# Mutating an antibody against a STAS domain-containing protein

The target is a STAS domain-containing protein from Pseudomonadota: MSQDAPRSWRPTTQLTFETAGEMRDAARRAVAEGARRIDLSEVPQADSAGLALLLDVCREAKRQKQSIDIVGLPDGLTSLADLYGVSDLLPLADSASA

The starting antibody Fv, numbered sequentially along each chain: VH: DVQLQESGPSLVKPSQTLSLTCSVTGDSSSGSYWSWIRKFPGNRLEYMGYVDKNGKAFYNPSLKSRISITRDTSKNQYYLDLNSVTTEDTATYYCANYAGAYWGQGTLVTVSA VL: DIVLTQSPATLSVTPGNSVSLSCRASQSVYELLHWYQQKSHESPRLLIKAGNELHSGIPSRFSGSGSGTDFTLSINSVETEDFGMYFCQQALGYPATFGGGTKLEIK

Modelled complex:
């Protein structure tokens, strides 16, 4: 990229079983290229495969000692993360700071 | 620290309703998901259902015609009613949060004439 | 229902040795599998959440690995307090289900 790398990765497609593989690869690349924020505010829908994707990307970032946060987590994913007891594994940030 | 305690009868007759209470202390949050699990003789665990923060309940389909899980947020209590019990409902009953981080001590309920 | 098959049913080990316990799901549960310990006359205790995340307060000799359908709980250098039952649990499918358990006993 000849410009400054984006500070945020902001997908606009769904995070679901159908897209999780491609979105996982995209998220991992963005973090490797210097993204410090995953902005989900424009994700139209997400399911448990989307939650699994976020956990995977967060684990990879932590393993590489990268600091990332997540903003705009859809209410459906918030509920799933609470239900599965994995909310503490997601580095959530206040969307007002975005 | 969060603590859960089951209370209710230890003996229930067939065809009656089993009614149990889970009392939660040390947590004033109403946003948690609270569940009932039972352990049969022979170490088989069965997830019975849970109630969400809005009071909506979700049940194991094998039980849905007989089970009710409700909550009283003002008392921080959660309830299990299991209708029309048989001897096959004899088990140790646990309340727990859905994520499994907090469990009650368990209460053995025997269904016998 | 998603069936979780644990093996072996019983595992005998001398304290100080390491062991691995298996849990296999009948369909993918991604990373959303939990491990519990239950000692005699006690309630289940969460050890590992989401396949490999050590729960707060659990000794680091416990670890989890795997995703999809095949999961492993490992105990490095088993201690005498580790003997008891171990259960895996998935919460992705409706209803949530448990494995049949592995009994870890002294050799």
């Amino acid at each position: 990229m000849s410009q400054d790398a984006p500070r945020s990765w902001r997908p606009t497609t769904q995070l679901t079983f159908e897209t999780a593989g491609e979105m996982r690869d995209a998220a991992r690349r963005a973090v490797a290229e210097g993204a410090r924020r995953i902005d989900l505010s424009e994700v139209p829908q997400a399911d448990s495969a989307g939650l699994a994707l976020l956990l995977d990307v967060c684990r990879e970032a932590k393993r590489q000692k990268q600091s990332i946060d997540i903003v705009g987590l859809p209410d459906g994913l918030t509920s799933l993360a609470d239900l599965y007891g994995v909310s503490d594994l997601l580095p959530l940030a206040d969307s007002a700071s975005a | 620290d969060v603590q859960l305690q089951e209370s209710g009868p230890s003996l229930v007759k067939p065809s009656q309703t089993l009614s149990l209470t889970c009392s939660v202390t040390g947590d004033s949050s109403s946003g948690s998901y609270w569940s009932w699990i039972r352990k049969f003789p022979g170490n088989r665990l069965e997830y019975m259902g849970y109630v969400d923060k809005n009071g909506k309940a979700f049940y194991n389909p094998s039980l849905k015609s007989r089970i009710s899980i409700t909550r009283d947020t003002s008392k921080n209590q959660y309830y299990l009613d299991l209708n029309s019990v048989t001897t096959e409902d004899t088990a140790t009953y646990y309340c727990a949060n859905y994520a499994g981080a907090y469990w009650g001590q368990g209460t053995l309920v025997t269904v016998s004439a | 229902d998603i069936v979780l098959t644990q093996s072996p049913a019983t595992l005998s080990v001398t304290p100080g040795n390491s062991v691995s316990l298996s849990c296999r799901a009948s369909q993918s549960v991604y990373e959303l599998l939990h491990w519990y310990q239950q000692k005699s006359h006690e309630s289940p205790r969460l050890l590992i959440k989401a396949g490999n995340e050590l729960h707060s307060g659990i000794p680091s000799r416990f670890s989890g690995s795997g995703s999809g359908t095949d999961f492993t709980l490992s105990i490095n250098s088993v201690e005498t307090e580790d003997f008891g039952m171990y259960f895996c649990q998935q919460a992705l499918g409706y209803p949530a289900t448990f494995g049949g358990g592995t009994k870890l006993e002294i050799k």

All structures and binding effects here are computed predictions that only experiments could confirm.

## Light tyrosine 30 to asparagine

What happens when light Tyr30, in CDR-L1, becomes a small, polar asparagine?

Result: The candidate ranks worse than the starting design, which remains the incumbent, or best design so far. Tyrosine lies against target Phe17, Ala49 and Ala52, while the asparagine candidate cannot be placed reliably. Asparagine is probably too short and polar to cover this hydrophobic patch.

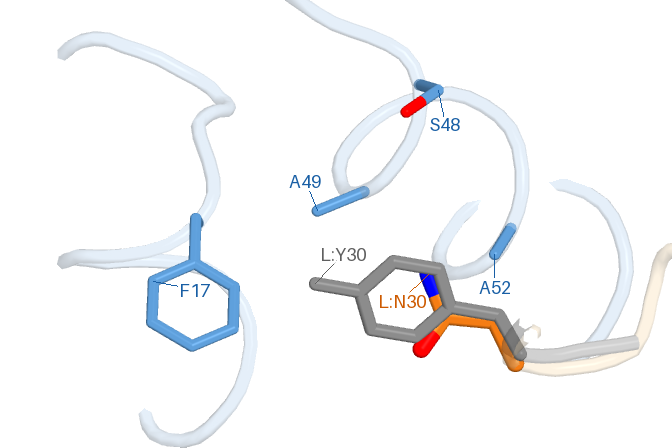
Light tyrosine 30 (gray) to asparagine (orange), with target Phe17, Ser48, Ala49 and Ala52 in blue. Dashes in these pictures mark polar contacts in a single prediction; the description keeps to bonds found in a majority of the models.

## Light alanine 91 to leucine

How does a larger aliphatic side chain fare at light position 91, in CDR-L3?

Result: Predicted affinity rises, and this candidate becomes the incumbent. Both residues contact target Tyr84, but leucine likely covers more of its ring. The gain comes even though light Lys49 loses contact with target Leu89 and light Ala50 loses its backbone hydrogen bond to target Arg59.

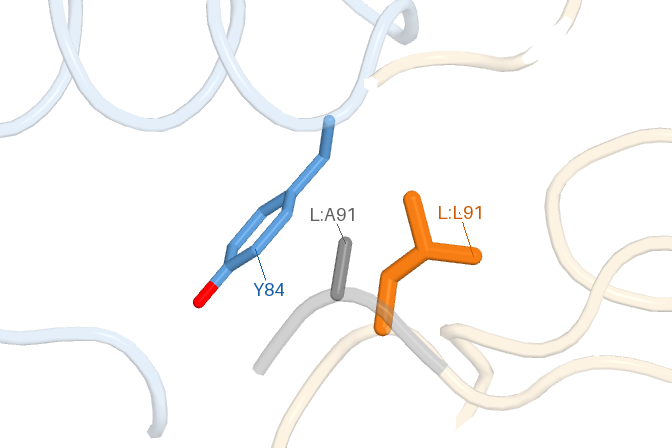
Light alanine 91 to leucine, beside target Tyr84.

## Light tyrosine 30 to phenylalanine

What if light Tyr30 gives up only its hydroxyl?

Result: The ranking is about the same, so tyrosine stays. Phenylalanine keeps target Ala49 and Ala52 but loses Phe17. Meanwhile, target Arg59 gains contact with light Glu31 and a hydrogen bond to the light Ala50 backbone. The ring appears to matter more than the hydroxyl.

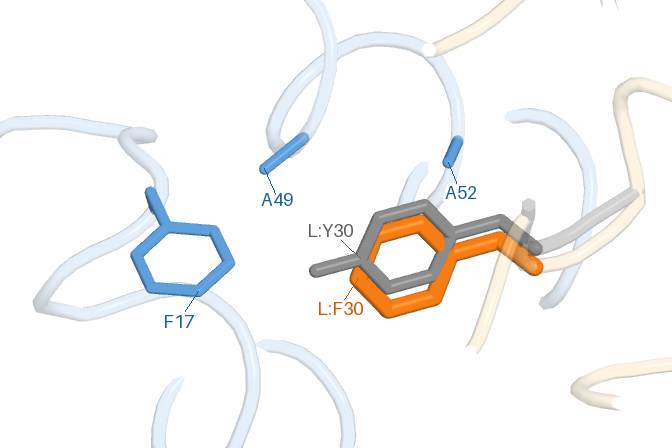
Light tyrosine 30 to phenylalanine, with target Phe17, Ala49 and Ala52.

## Heavy tyrosine 33 to lysine

What does a positive charge do at heavy position 33, in CDR-H1?

Result: This mutation is predicted to weaken binding greatly and is dropped. Tyrosine rests on target Asp82 and Leu83; with lysine, no dependable binding geometry emerges. Lysine could in principle pair with the aspartate, but its flexible chain is probably a poor substitute for a ring against the leucine.

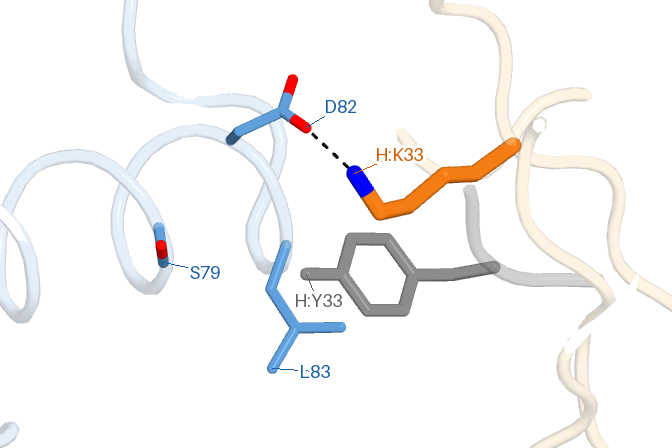
Heavy tyrosine 33 to lysine, with target Ser79, Asp82 and Leu83.

## Light glutamate 31 to aspartate

Does shortening this CDR-L1 acid change the prediction?

Result: The candidate is expected to be a weaker binder, so glutamate stays. Glutamate sits against the like-charged target Asp56. Aspartate trades that contact for a salt bridge with target Arg59, which also regains its hydrogen bond to the light Ala50 backbone. These changes look favorable and do not explain the loss.

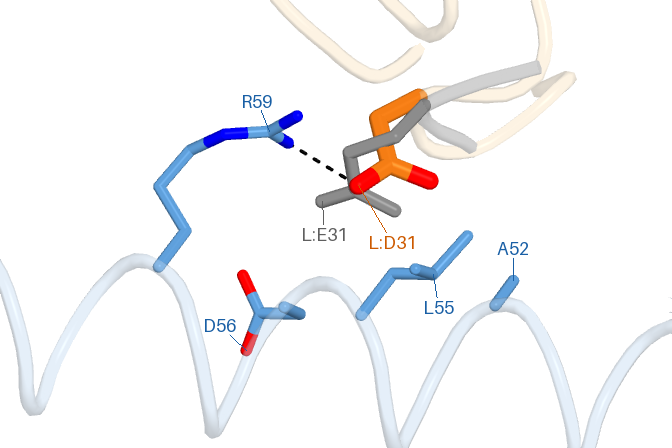
Light glutamate 31 to aspartate, with target Ala52, Leu55, Asp56 and Arg59.

## Light leucine 32 to glutamate

How does the design respond to an acid in place of this CDR-L1 leucine?

Result: Predicted affinity falls sharply, and the incumbent stands. Leucine makes nonpolar contact with target Tyr84, whereas the glutamate candidate's placement is uncertain. The likely cost is stripping water from a charge to fit it into a hydrophobic site.

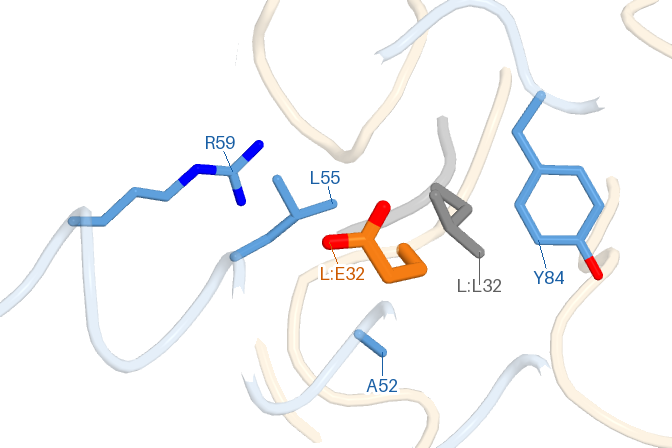
Light leucine 32 to glutamate, with target Ala52, Leu55, Arg59 and Tyr84.

## Light glutamate 53 to isoleucine

What follows from making light position 53, in CDR-L2, hydrophobic?

Result: The candidate ranks far worse and is set aside. The incumbent's glutamate lies against target Leu89, which might seem to suit isoleucine, yet the new complex cannot be modelled with confidence. Charge may matter here, since this glutamate pairs with target Arg59 in the starting design.

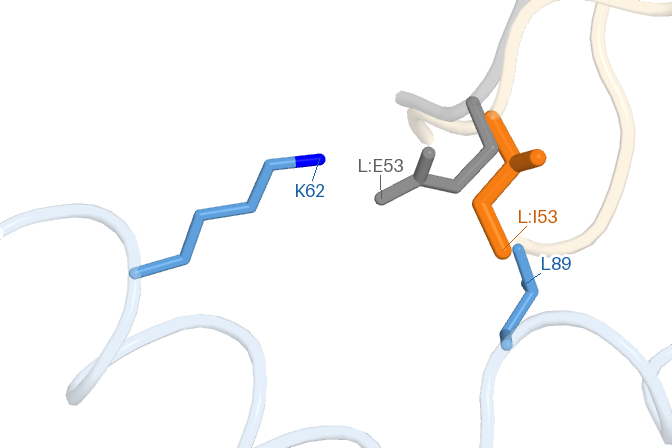
Light glutamate 53 to isoleucine, overlaid on the incumbent's pose, with target Lys62 and Leu89.

## Light asparagine 52 to serine

How does a smaller polar residue compare at this CDR-L2 position?

Result: Predicted affinity is essentially unchanged, and asparagine is retained. Its packing against target Arg59 gives way to a serine hydrogen bond, and the light Ala50 backbone also bonds to that arginine. The two arrangements seem roughly equivalent.

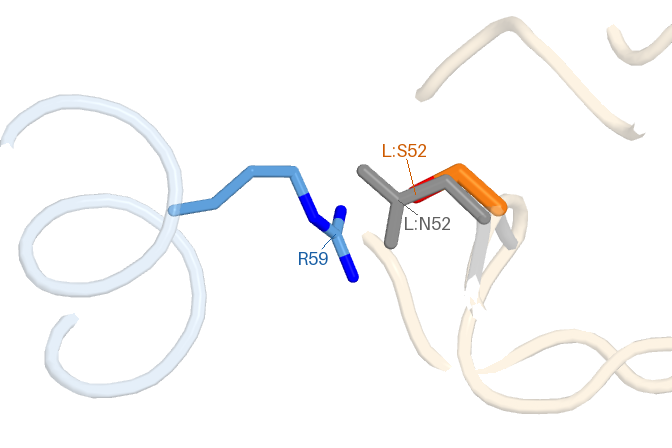
Light asparagine 52 to serine, beside target Arg59.

## Heavy serine 32 to glycine

What is the effect of removing this CDR-H1 side chain?

Result: The candidate ranks about level with the incumbent and is not adopted. Neither residue touches the target consistently, which may be why. A salt bridge appears between heavy Lys53 and target Asp82 without evident benefit.

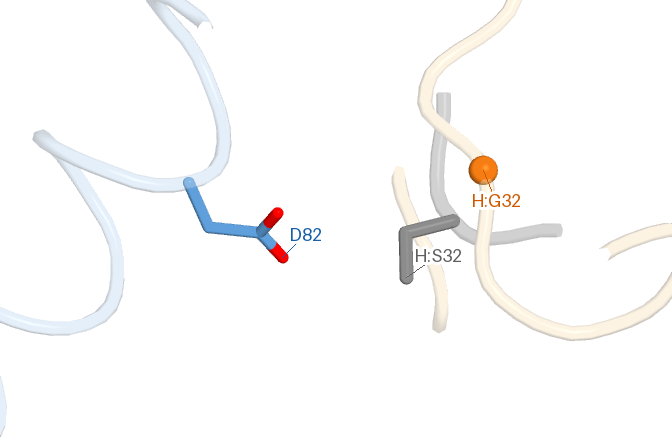
Heavy serine 32 to glycine, with target Asp82.

## Light glutamate 53 to leucine

How does leucine, which branches farther from the backbone than isoleucine, fare at light position 53?

Result: It is expected to reduce affinity substantially, so glutamate stays. Leucine keeps the contact with target Leu89 and adds one with Arg59, so lost packing is an unlikely cause. Both hydrophobic replacements remove an acid near target Arg59 and Lys62, suggesting that this basic region favors negative charge.

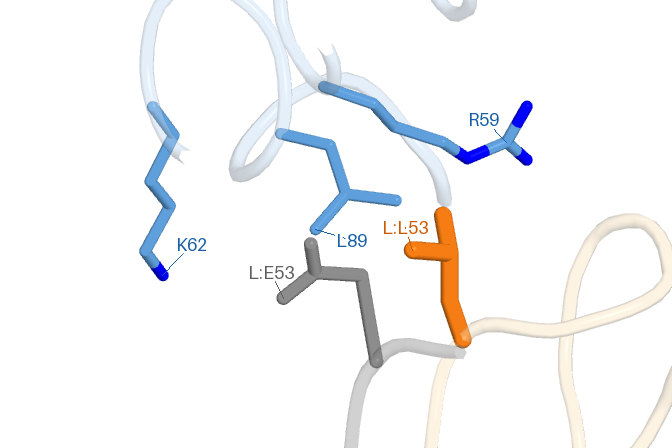
Light glutamate 53 to leucine, with target Arg59, Lys62 and Leu89.

## Heavy alanine 99 to glycine

What happens when this CDR-H3 residue loses its methyl group?

Result: The mutation is predicted to strengthen binding and joins light Leu91 in the incumbent. Like alanine, glycine only grazes target Leu83, Tyr84 and Gly85, while light Glu31 gains a salt bridge with target Arg24. Glycine may let the loop settle more comfortably, though the local contacts do not establish this.

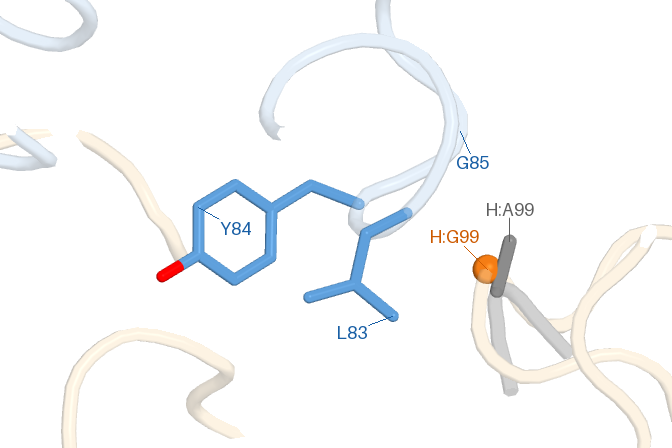
Heavy alanine 99 to glycine, with target Leu83, Tyr84 and Gly85.

## Heavy tyrosine 33 to histidine

How does a smaller, more polar ring perform at heavy position 33?

Result: Predicted affinity falls, and tyrosine is kept. Histidine holds on to target Leu83 but loses Asp82. A new hydrogen bond between the backbones of heavy Gly99 and target Leu83 apparently cannot make up for the reduced coverage.

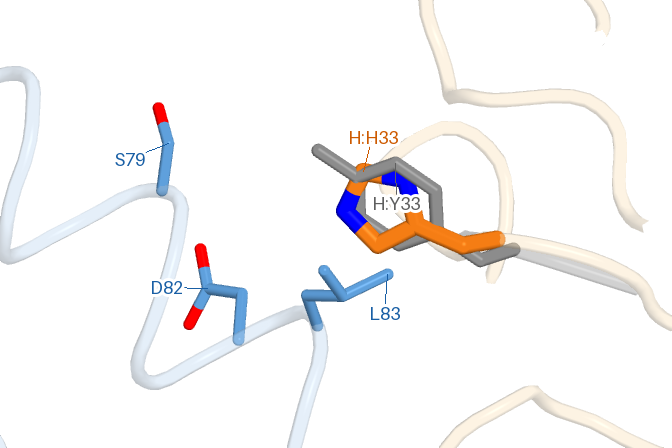
Heavy tyrosine 33 to histidine, with target Ser79, Asp82 and Leu83.

## Light glycine 51 to leucine

What does adding a sizable side chain do at this CDR-L2 position?

Result: A much weaker binder is expected, so the incumbent holds. Glycine has no stable target contact, and leucine merely brushes target Arg59. Light Glu53 loses the salt bridge it makes with target Lys62 in the incumbent, and light Leu92 loses contact with target Phe17. Leucine may distort the loop and shift the interface.

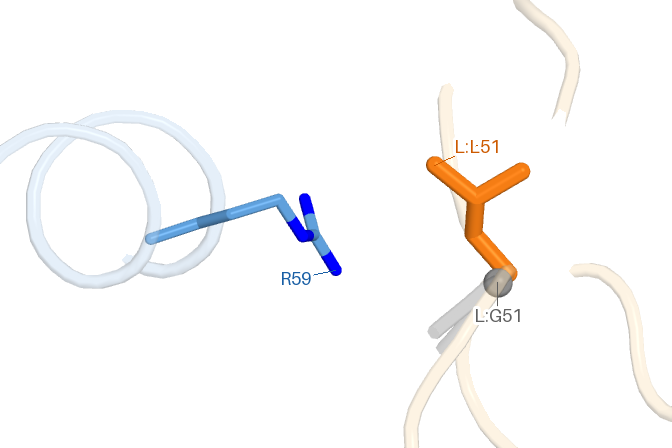
Light glycine 51 to leucine, beside target Arg59.

## Light tyrosine 30 to asparagine

Does asparagine behave differently at light position 30 with light Leu91 and heavy Gly99 present?

Result: This time it ranks far worse, and tyrosine again stays. The ring that covers target Phe17, Ala49 and Ala52 is gone, and no trustworthy arrangement replaces it. The accepted mutations do not appear to make that packing dispensable.

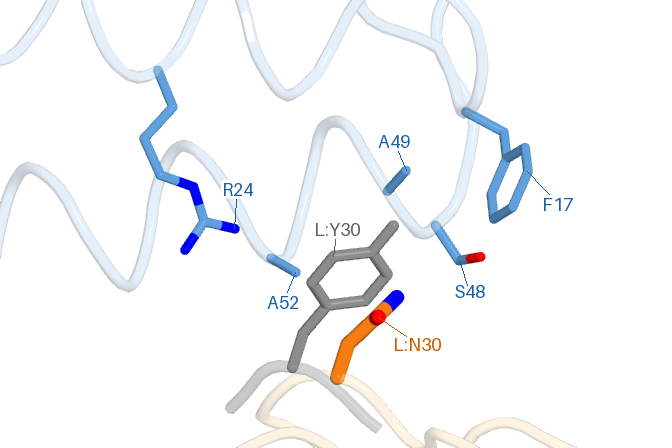
Light tyrosine 30 to asparagine, with target Phe17, Arg24, Ser48, Ala49 and Ala52.

## Light leucine 32 to aspartate

What about an acid closer to leucine's shape at light position 32?

Result: Binding is predicted to weaken severely, and leucine remains. Its contact with target Tyr84 gives way to an unreliable model of the complex. The similar outcomes for both acids point to charge or polarity more than length.

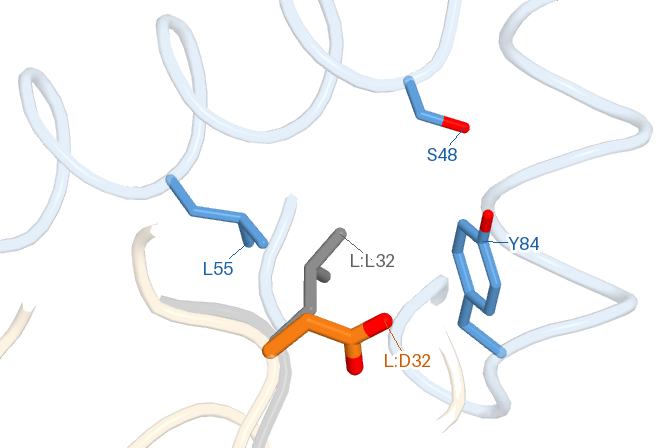
Light leucine 32 to aspartate, overlaid on the incumbent's pose, with target Ser48, Leu55 and Tyr84.

## Heavy glycine 99 to serine

How does a small hydroxyl-bearing side chain fare at heavy position 99?

Result: Serine is expected to reduce affinity, so glycine is retained. Both residues skim target Leu83, Tyr84 and Gly85, but the salt bridge between light Glu53 and target Lys62 disappears. Glycine outranks both alanine and serine, suggesting tight space or a need for backbone freedom.

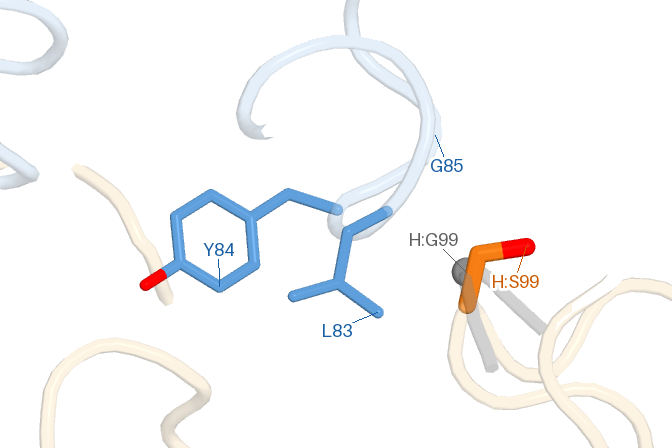
Heavy glycine 99 to serine, with target Leu83, Tyr84 and Gly85.

## Heavy tyrosine 33 to lysine

Does having heavy Gly99 alter the effect of lysine at heavy position 33?

Result: Predicted affinity again falls steeply, leaving the incumbent in place. Tyrosine's packing against target Asp82 and Leu83 is removed, and the candidate's position is uncertain. Histidine's milder loss suggests that a ring preserves part of what tyrosine supplies.

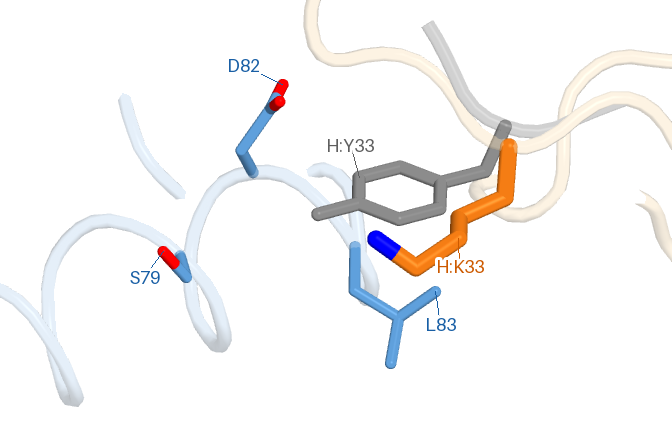
Heavy tyrosine 33 to lysine, overlaid on the incumbent's pose, with target Ser79, Asp82 and Leu83.

## Light leucine 91 to phenylalanine

What happens when light position 91 becomes aromatic?

Result: The mutation is expected to enhance affinity and is carried forward. Phenylalanine keeps the packing against target Tyr84 and adds a hydrogen bond to it through its own backbone. Light Leu32 shifts from target Tyr84 to Ser48 and Ala52, and heavy Gly99 forms a backbone-to-backbone hydrogen bond with target Leu83. The broad ring probably fits the tyrosine better and reseats its neighbors.

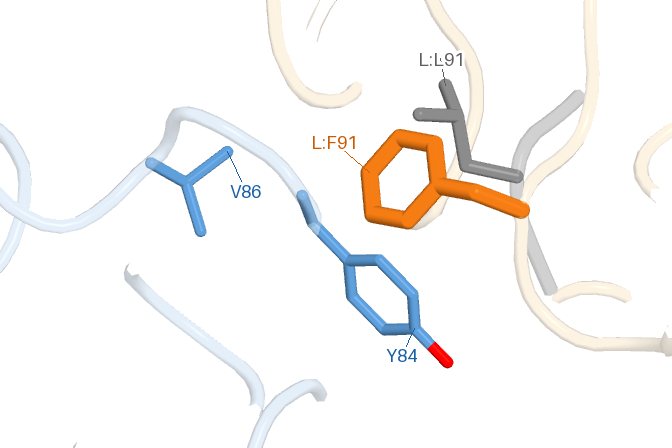
Light leucine 91 to phenylalanine, with target Tyr84 and Val86.

## Light alanine 91 to phenylalanine with heavy alanine 99 to glycine

The best design overall carries these two mutations, ranks far better than the start and has a confidently predicted interface.

Its sequence: VH: DVQLQESGPSLVKPSQTLSLTCSVTGDSSSGSYWSWIRKFPGNRLEYMGYVDKNGKAFYNPSLKSRISITRDTSKNQYYLDLNSVTTEDTATYYCANYGGAYWGQGTLVTVSA VL: DIVLTQSPATLSVTPGNSVSLSCRASQSVYELLHWYQQKSHESPRLLIKAGNELHSGIPSRFSGSGSGTDFTLSINSVETEDFGMYFCQQFLGYPATFGGGTKLEIK

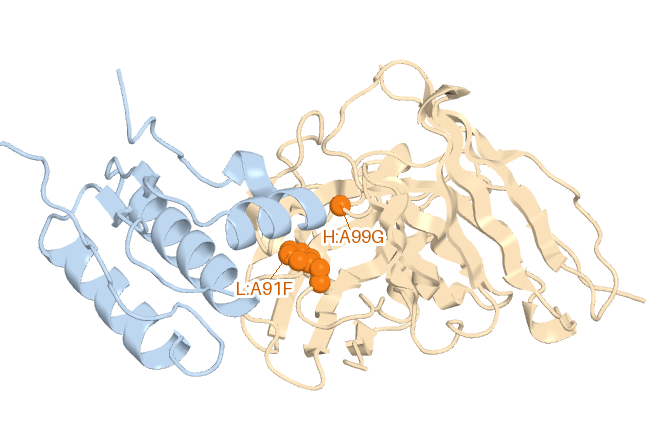
The final complex, with the target pale blue, the binder pale orange and the mutated positions as orange spheres.

## What this target wants from a binder

The predictions favor aromatic packing around target Leu83 and Tyr84. Heavy Tyr33, Tyr50 and Tyr98 surround the leucine, although only Tyr33 is tested by mutation. Against the target tyrosine, light position 91 improves from alanine to leucine to phenylalanine. The patch at target Phe17, Ala49 and Ala52 favors a ring at light position 30, with or without a hydroxyl, and light position 32 does best with its nonpolar leucine.

Near target Arg24, Arg59 and Lys62, the models prefer glutamate at light positions 31 and 53 and accept asparagine or serine at light position 52. Glycine is the best residue tried at heavy position 99 and light position 51.

The predictions argue against replacing the tested tyrosines with smaller polar or charged residues, putting an acid at light position 32, making light position 53 hydrophobic, or adding bulk at either glycine. An extra salt bridge or hydrogen bond in a model does not by itself mean higher predicted affinity.